The binder covers a patch of a putative acyl carrier protein from Bacillota where short helical stretches and the loops between them present hydrophobic side chains among several acidic ones. The binder is a nanobody (VHH), numbered here sequentially along its chain rather than by an antibody scheme.

Target sequence: MENKEKVREIVEEIVEMEDFADDAKFIELFEFDSMLILELVSQLERTFNIVIPEEEYPNLQSLNDIYRVIDQQLSA

Starting nanobody: QVQLVESGGGLVQAGGSLRLSCAASGITIRYYDMGWYRQAPGKERELVAGIIVLLGATYYADSVKGRFTISRDNAKNTVYLQMNSLKPEDTAVYYCAATDIRRSGDYYWGQGTQVTVSS

In silico complex, binder last:
């Protein structure tokens, strides 16, 4: 299963929404708050066996952003 | 103890403006997701605008985008809601809320301030 597909599934389950573009900003789509960010980070870290530094949290605003952050952490 | 005190509500004609204030004590708002909610009679409370501290960003409901602006003054420990181009549909009790993201998302609520927009 591609990493992008796993990321989309995680986000869609957390927000209970589908069919948004990879570049759509979450804050424009739904009530994206700090609690959702913490839940998102927890599931991403578990799924990909990575650590996402707190300074990356502002960079998690779209699926494309998440793909980039995940790739960066897997390459570190 | 945590206290959130709203002020600035009142009666205003459609098309007018109001600025709501929320003075906080017992917390440092810089570390909290601060938001404005509203509740009209017979409806559920809804989030209108929020400051998302982990993003450094703001959220707005579609019904208020372009008309309302949330802001904060960390030195005064106060959150504001600038409400422009008000409509009768904006009539509600407006509540300030703080979310303690490090304690499982507990909410602290103000007492609310009434905003009434007349035709």
């Amino acid at each position: 299963m591609e990493n992008k597909e796993k990321v989309r599934e995680i986000v869609e389950e957390i927000v209970e929404m589908e069919d948004f573009a990879d570049d759509a900003k979450f804050i424009e789509l739904f009530e994206f708050d700090s609690m959702l960010i913490l839940e998102l980070v927890s599931q991403l870290e578990r799924t990909f066996n990575i650590v996402i530094p707190e300074e990356e949290y502002p960079n998690l605003q779209s699926l494309n952003d998440i793909y980039r952050v995940i790739d960066q952490q897997l390459s570190a | 103890q945590v206290q959130l005190v709203e002020s600035g509500g009142g009666l205003v004609q459609a098309g007018g403006s109001l600025r709501l204030s929320c003075a906080a004590s017992g917390i440092t708002i810089r570390y909290y997701d601060m938001g404005w909610y509203r509740q009209a009679p017979g409806k559920e409370r809804e989030l209108v605008a929020g400051i998302i501290v982990l993003l450094g960003a703001t959220y707005y409901a579609d019904s208020v985008k372009g008309r309302f602006t949330i802001s904060r003054d960390n030195a005064k420990n106060t959150v504001y809601l600038q409400m422009n181009s008000l409509k009768p549909e904006d009539t509600a009790v407006y509540y300030c809320a703080a979310t303690d993201i490090r304690r499982s998302g507990d909410y602290y609520w103000g007492q609310g301030t009434q905003v009434t927009v007349s035709s």

At the start, CDR2 supplies most of the contacts, with I52, L54, L55 and Y59 spread over a surface that includes target I27, F32, I37 and P58. D33 of CDR1 hydrogen-bonds to target S34, I101 of CDR3 rests on target S34 and M35, and framework K65 forms a salt bridge with target E28. Both chains have a D33, so target residues are always labelled as such.

All structures and binding outcomes here come from computer prediction, with nothing measured at the bench. Each step is compared with the parent, meaning the best design so far.

## Step 1: D33→Q + L55→I

Predicted affinity following D33→Q + L55→I turns out far lower. In the parent, binder D33 hydrogen-bonds to the backbone and side chain of target S34, while L55 lies against target F32, I37, P58 and Q61. Glutamine is longer and neutral, and isoleucine branches closer to the backbone. The variant cannot be placed reliably on the target, and either change could be responsible.

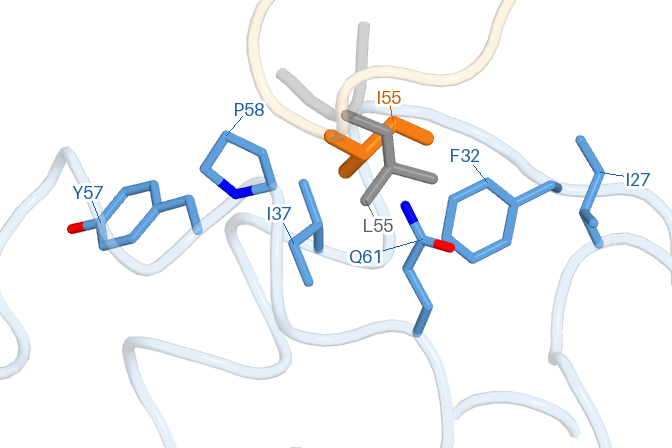
L55→I near target I27, F32, I37 and P58, with the old side chain gray, the new one orange and target residues blue. Only one of the repeated predictions is pictured each time, with dashes for its possible hydrogen bonds; a bond that most other predictions lack is treated as absent in the text.

## Step 2: I52→V + T58→L

Carrying I52→V + T58→L in CDR2, the binder is predicted to bind far better than the parent. The smaller valine keeps target D33 and S34 and trades target I27 for F32, while position 58 only grazes target I27 before and after. Trimming position 52 may let the loop settle more snugly, but neither change is tested alone. Both carry forward.

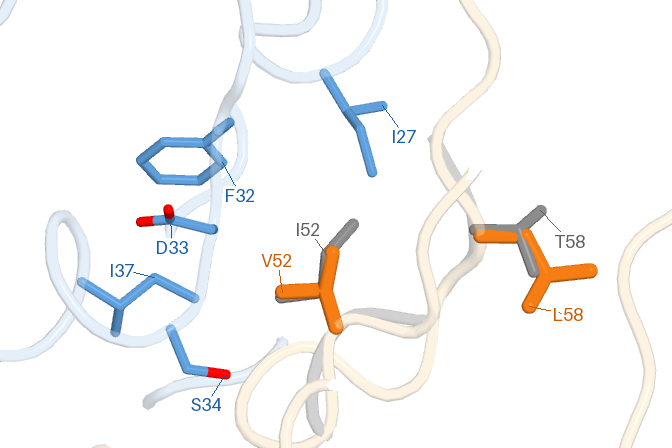
I52→V + T58→L with target I27, F32, D33, S34 and I37.

## Step 3: G56→E + S104→T

For G56→E + S104→T, the computed call is better. In CDR2, E56 reaches target P58, where glycine had no lasting contact. In CDR3, position 104 gives up a faint touch on target M35, and nearby R102 gains a salt bridge with target E54. Either new contact could contribute, and both changes join the parent.

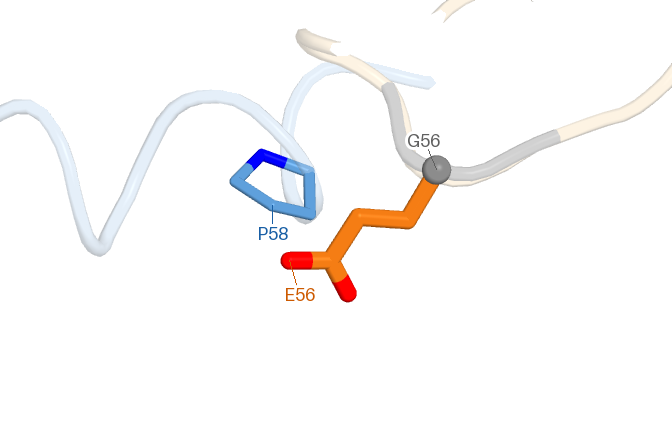
G56→E beside target P58.

## Step 4: D33→S + Y59→S

Evaluated for its effect on binding, D33→S + Y59→S gets a strongly unfavorable prediction. Serines replace both the carboxylate that bonds to target S34 and the ring that covers target I27, F30 and E31. No dependable binding mode emerges, so the damage cannot be divided between them.

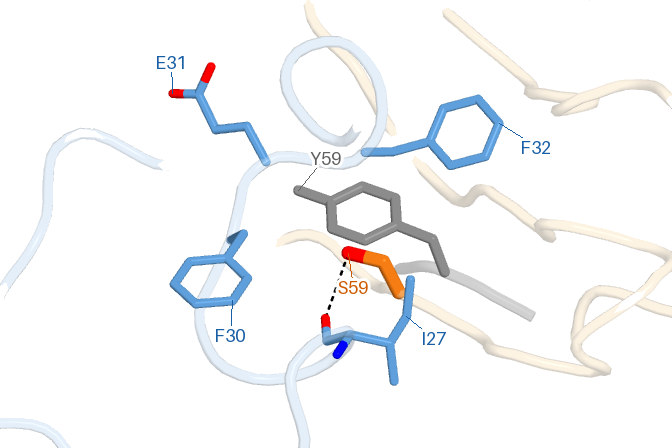
Y59→S with target I27, F30, E31 and F32.

## Step 5: L55→M

In the L55→M variant, modelled recognition of the target is poorer than in the parent. Leucine touches target I27, F32, I37, P58 and Q61, and methionine retains only I37 and Q61. Hydrophobicity alone seems insufficient here: leucine's forked end probably fills the site better than a flexible, unbranched chain.

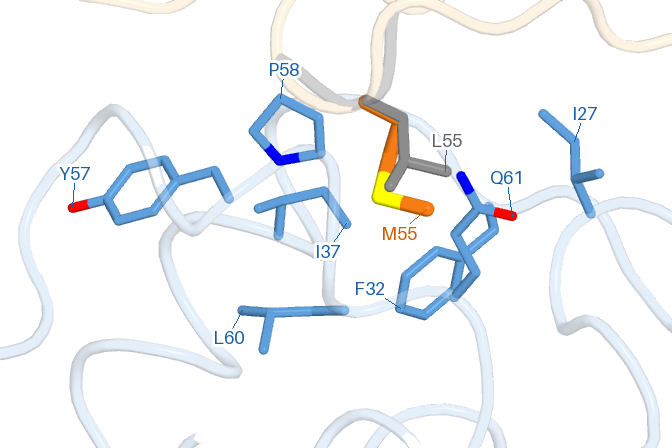
L55→M among target I27, F32, I37, P58 and Q61.

## Step 6: Y59→N

Affinity after Y59→N is predicted to be much lower. Asparagine still meets target I27 but loses target F30 and E31, and the salt bridge from K65 to target E28 goes too. A small amide presumably cannot replace the broad face that tyrosine lays along this target loop.

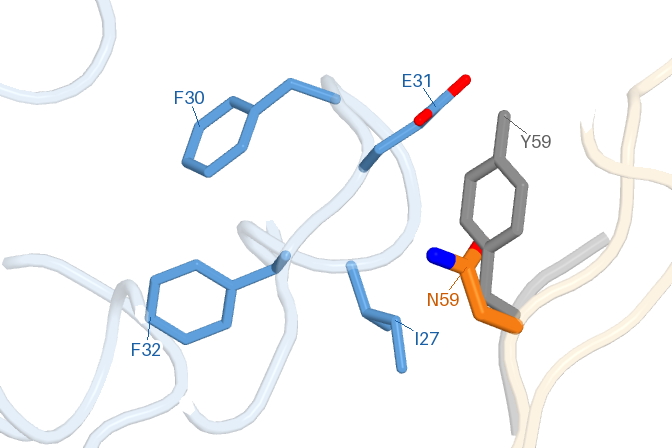
Y59→N with target I27, F30, E31 and F32.

## Step 7: T99→N + G105→D

With T99→N + G105→D in CDR3, the binder is expected to bind worse than the parent. Both original residues only brush target M35. N99 still does, D105 does not, and V52 loses target F32. Extra negative charge may be unwelcome near an acidic target, though these faint contacts explain little.

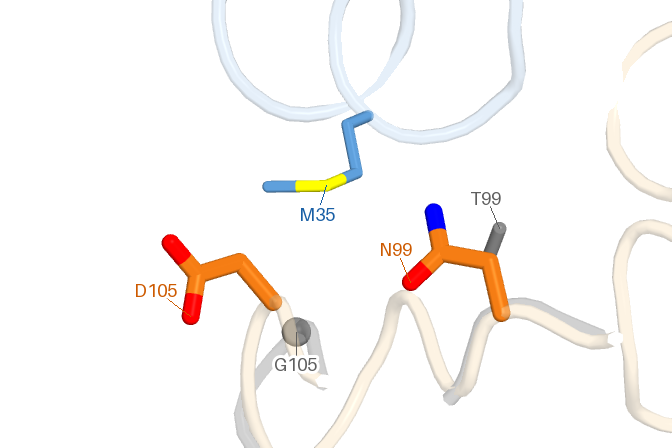
T99→N + G105→D near target M35.

## Step 8: V52→W + Y107→N

The prediction for V52→W + Y107→N is worse binding. Valine contacts target I27, F32, D33 and S34, whereas tryptophan keeps only target D33. L55 also shifts onto target D33, leaving target I27, P58 and Q61, which suggests that the large indole displaces CDR2. Position 107 in CDR3 loses a marginal contact with target D33 and may share the blame.

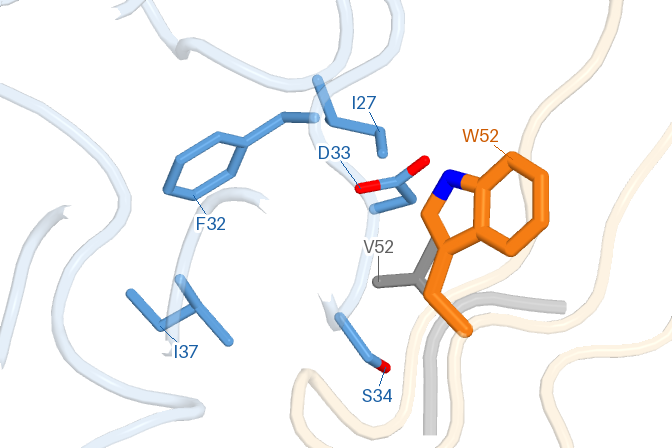
V52→W with target I27, F32, D33, S34 and I37.

## Step 9: L55→Y + E56→L

In the L55→Y + E56→L variant, predicted recognition is far poorer than in the parent. A larger ring with a polar tip replaces the leucine nestled against target F32 and I37, and the glutamate on target P58 becomes hydrophobic. Crowding at position 55 is plausible, but the modelled complex is too uncertain to show it.

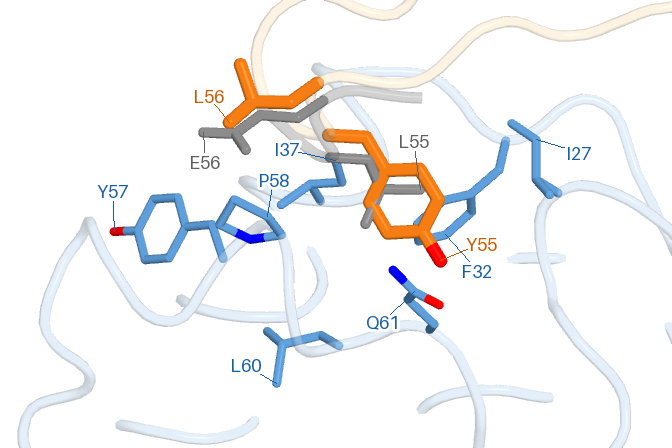
L55→Y + E56→L with target F32, I37, P58 and Q61.

## Step 10: L55→F + Y59→F

Computed affinity following L55→F + Y59→F comes out far lower. F55 gains target F26 and L60 and a backbone hydrogen bond to target Q61, but loses target I27 and P58. F59 preserves the tyrosine's packing, while K65 swaps its salt bridge with target E28 for a hydrogen bond to that residue's backbone. New contacts need not mean a better fit, although the missing tyrosine hydroxyl could also matter.

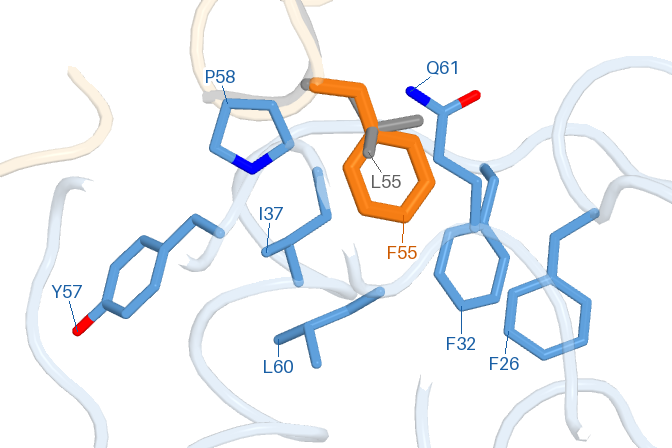
L55→F with target F26, F32, I37, L60 and Q61.

## Step 11: L55→F + Y59→D

Carrying L55→F + Y59→D, the binder is modelled as binding far worse than the parent. F55 again reaches target L60 while losing target I27 and P58. D59 holds only target I27, V52 loses target F32, and the K65 salt bridge breaks. Besides lacking a ring, aspartate is probably repelled by target E28 and E31.

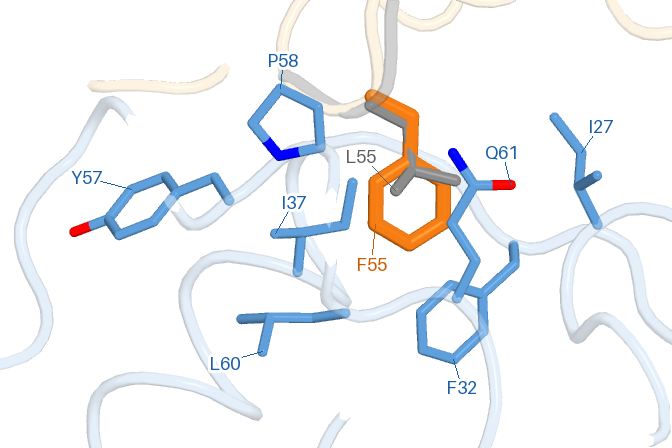
L55→F with target I27, F32, I37, P58 and L60.

## Step 12: D33→N

For D33→N, the computed call is far worse, with no trustworthy placement of the binder. Asparagine is nearly the same size as aspartate, but it drops the charge and turns an accepting oxygen into a donor group. Target S34 sits at the start of a helix, so the likely reading is that its backbone NH and hydroxyl prefer a carboxylate partner, even with target D33 next door.

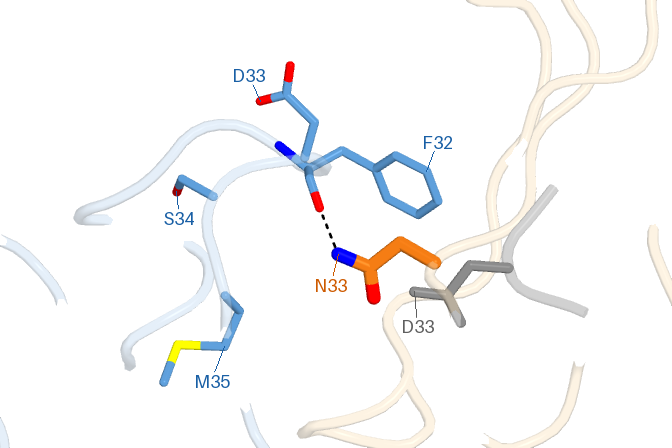
Binder D33→N with target F32, D33, S34 and M35.

## Step 13: Y59→I + G105→A

The predicted effect of Y59→I + G105→A on binding is strongly unfavorable. The ring over target I27, F30 and E31 gives way to a shorter branched chain, and a CDR3 glycine near target M35 gains a methyl group. Ring loss would fit step 6, but there is no reliable structure to separate the two changes.

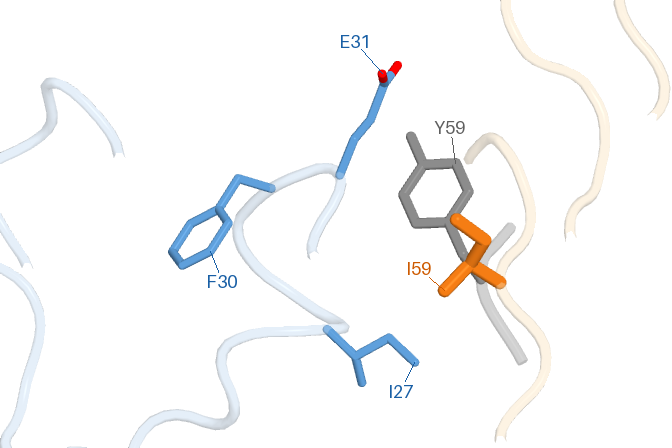
Y59→I with target I27, F30 and E31.

## Step 14: L54→I

In the L54→I variant, recognition is predicted to be far poorer than in the parent. Isoleucine keeps the backbone hydrogen bond to target S34 and still touches target S34, I37, L38 and Y57. The losses fall on its neighbours: V52 leaves target F32, L55 leaves target I27, and E56 leaves target P58. Branching next to the backbone may nudge the whole loop out of position.

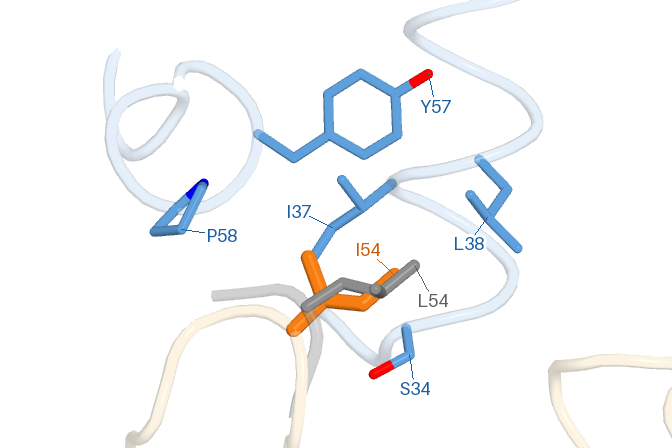
L54→I with target S34, I37, L38, Y57 and P58.

## Step 15: L58→Y + Y59→W

Modelled affinity following L58→Y + Y59→W turns out lower. Position 58 still only skims target I27. W59 stays against target I27 and E31, and hydrogen-bonds to the backbone of target F30 instead of packing against that residue. Keeping an aromatic face may explain why the penalty is milder than with asparagine, though the change at 58 clouds the comparison.

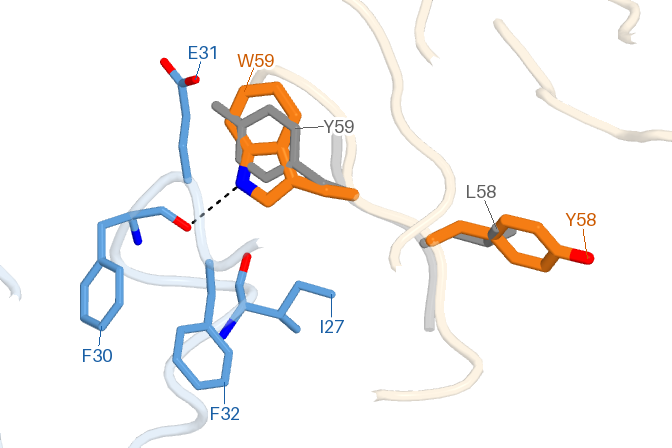
L58→Y + Y59→W with target I27, F30, E31 and F32.

## Step 16: A57→F

Carrying A57→F, the binder is expected to bind far worse than the parent. This CDR2 alanine makes only glancing contact with target I27, and the variant finds no convincing docked arrangement. The contacts do not explain the loss, but there may be no room for a ring.

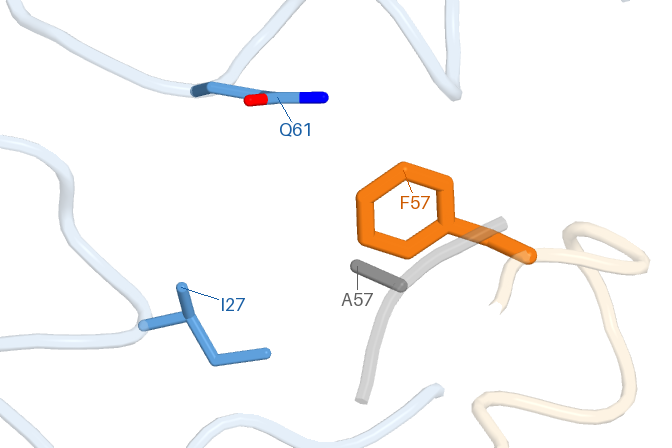
A57→F with target I27 and Q61.

## Step 17: L54→Q

For L54→Q, the prediction is far worse binding. Leucine lies against target I37, L38 and Y57, and with glutamine the complex can no longer be modelled with confidence. An amide on this greasy surface would probably shed water without finding replacement hydrogen bonds.

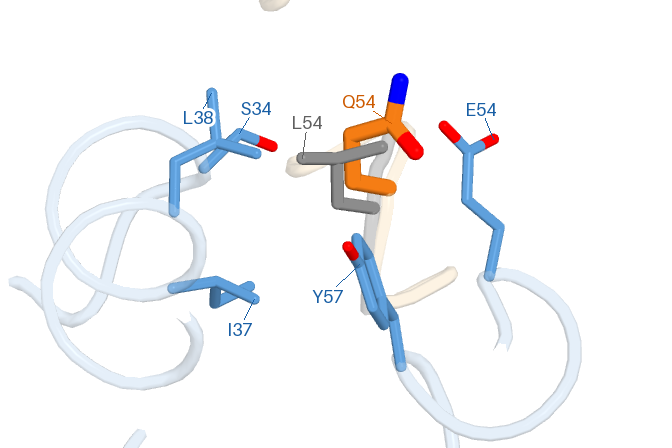
L54→Q laid onto the parent's pose, with target S34, I37, L38, E54 and Y57.

## Step 18: I101→F

Evaluated for its effect on binding, I101→F gets a favorable prediction. This CDR3 position rests on target S34 and M35 both before and after, so no new partner explains the gain. Aromatic rings often pack well against methionine, and phenylalanine may cover it more fully. The change is kept.

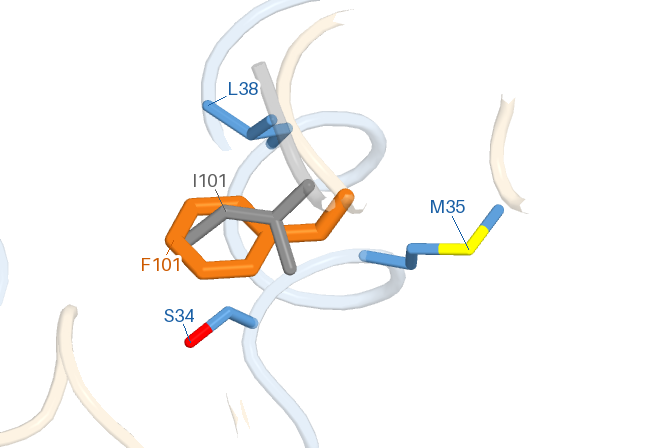
I101→F with target S34, M35 and L38.

## The resulting design

The best design carries I52→V + G56→E + T58→L + I101→F + S104→T. It is predicted to bind far better than the starting nanobody, and its interface is modelled with confidence.

Final sequence: QVQLVESGGGLVQAGGSLRLSCAASGITIRYYDMGWYRQAPGKERELVAGIVVLLEALYYADSVKGRFTISRDNAKNTVYLQMNSLKPEDTAVYYCAATDFRRTGDYYWGQGTQVTVSS

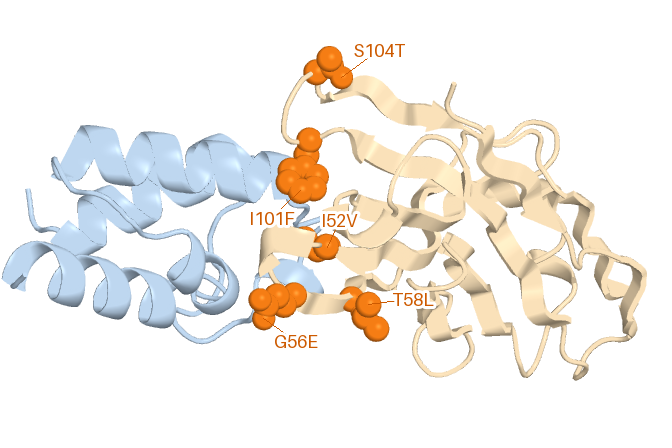
The whole final complex, with the target pale blue, the binder pale orange and side chains that differ from the start as orange spheres.

## What this target wants

The predictions favor a polar anchor on target S34 surrounded by closely fitted hydrophobic side chains. The anchor is the binder's D33 carboxylate, together with the backbone of V53 and L54. Leucine is preferred at 54, against target I37, L38 and Y57, and at 55, against target I27, F32, I37, P58 and Q61. Tyrosine is preferred at 59, over target I27 and E31, and phenylalanine beats isoleucine at 101, on target M35.

V52 with L58, and E56 with T104, are favored as pairs, without separate credit for any member. The latter pair comes with packing on target P58 and a salt bridge from R102 to target E54.

The predictions argue against neutralizing binder D33, reshaping the side chain at 54 or 55, making 54 polar, removing the ring at 59, or putting a ring at 57. Large aromatics at 52 and 55 also look unfavorable, though they appear only alongside other changes. In CDR2, shape seems to matter as much as hydrophobicity, and even swapping leucine for isoleucine can carry a large predicted cost.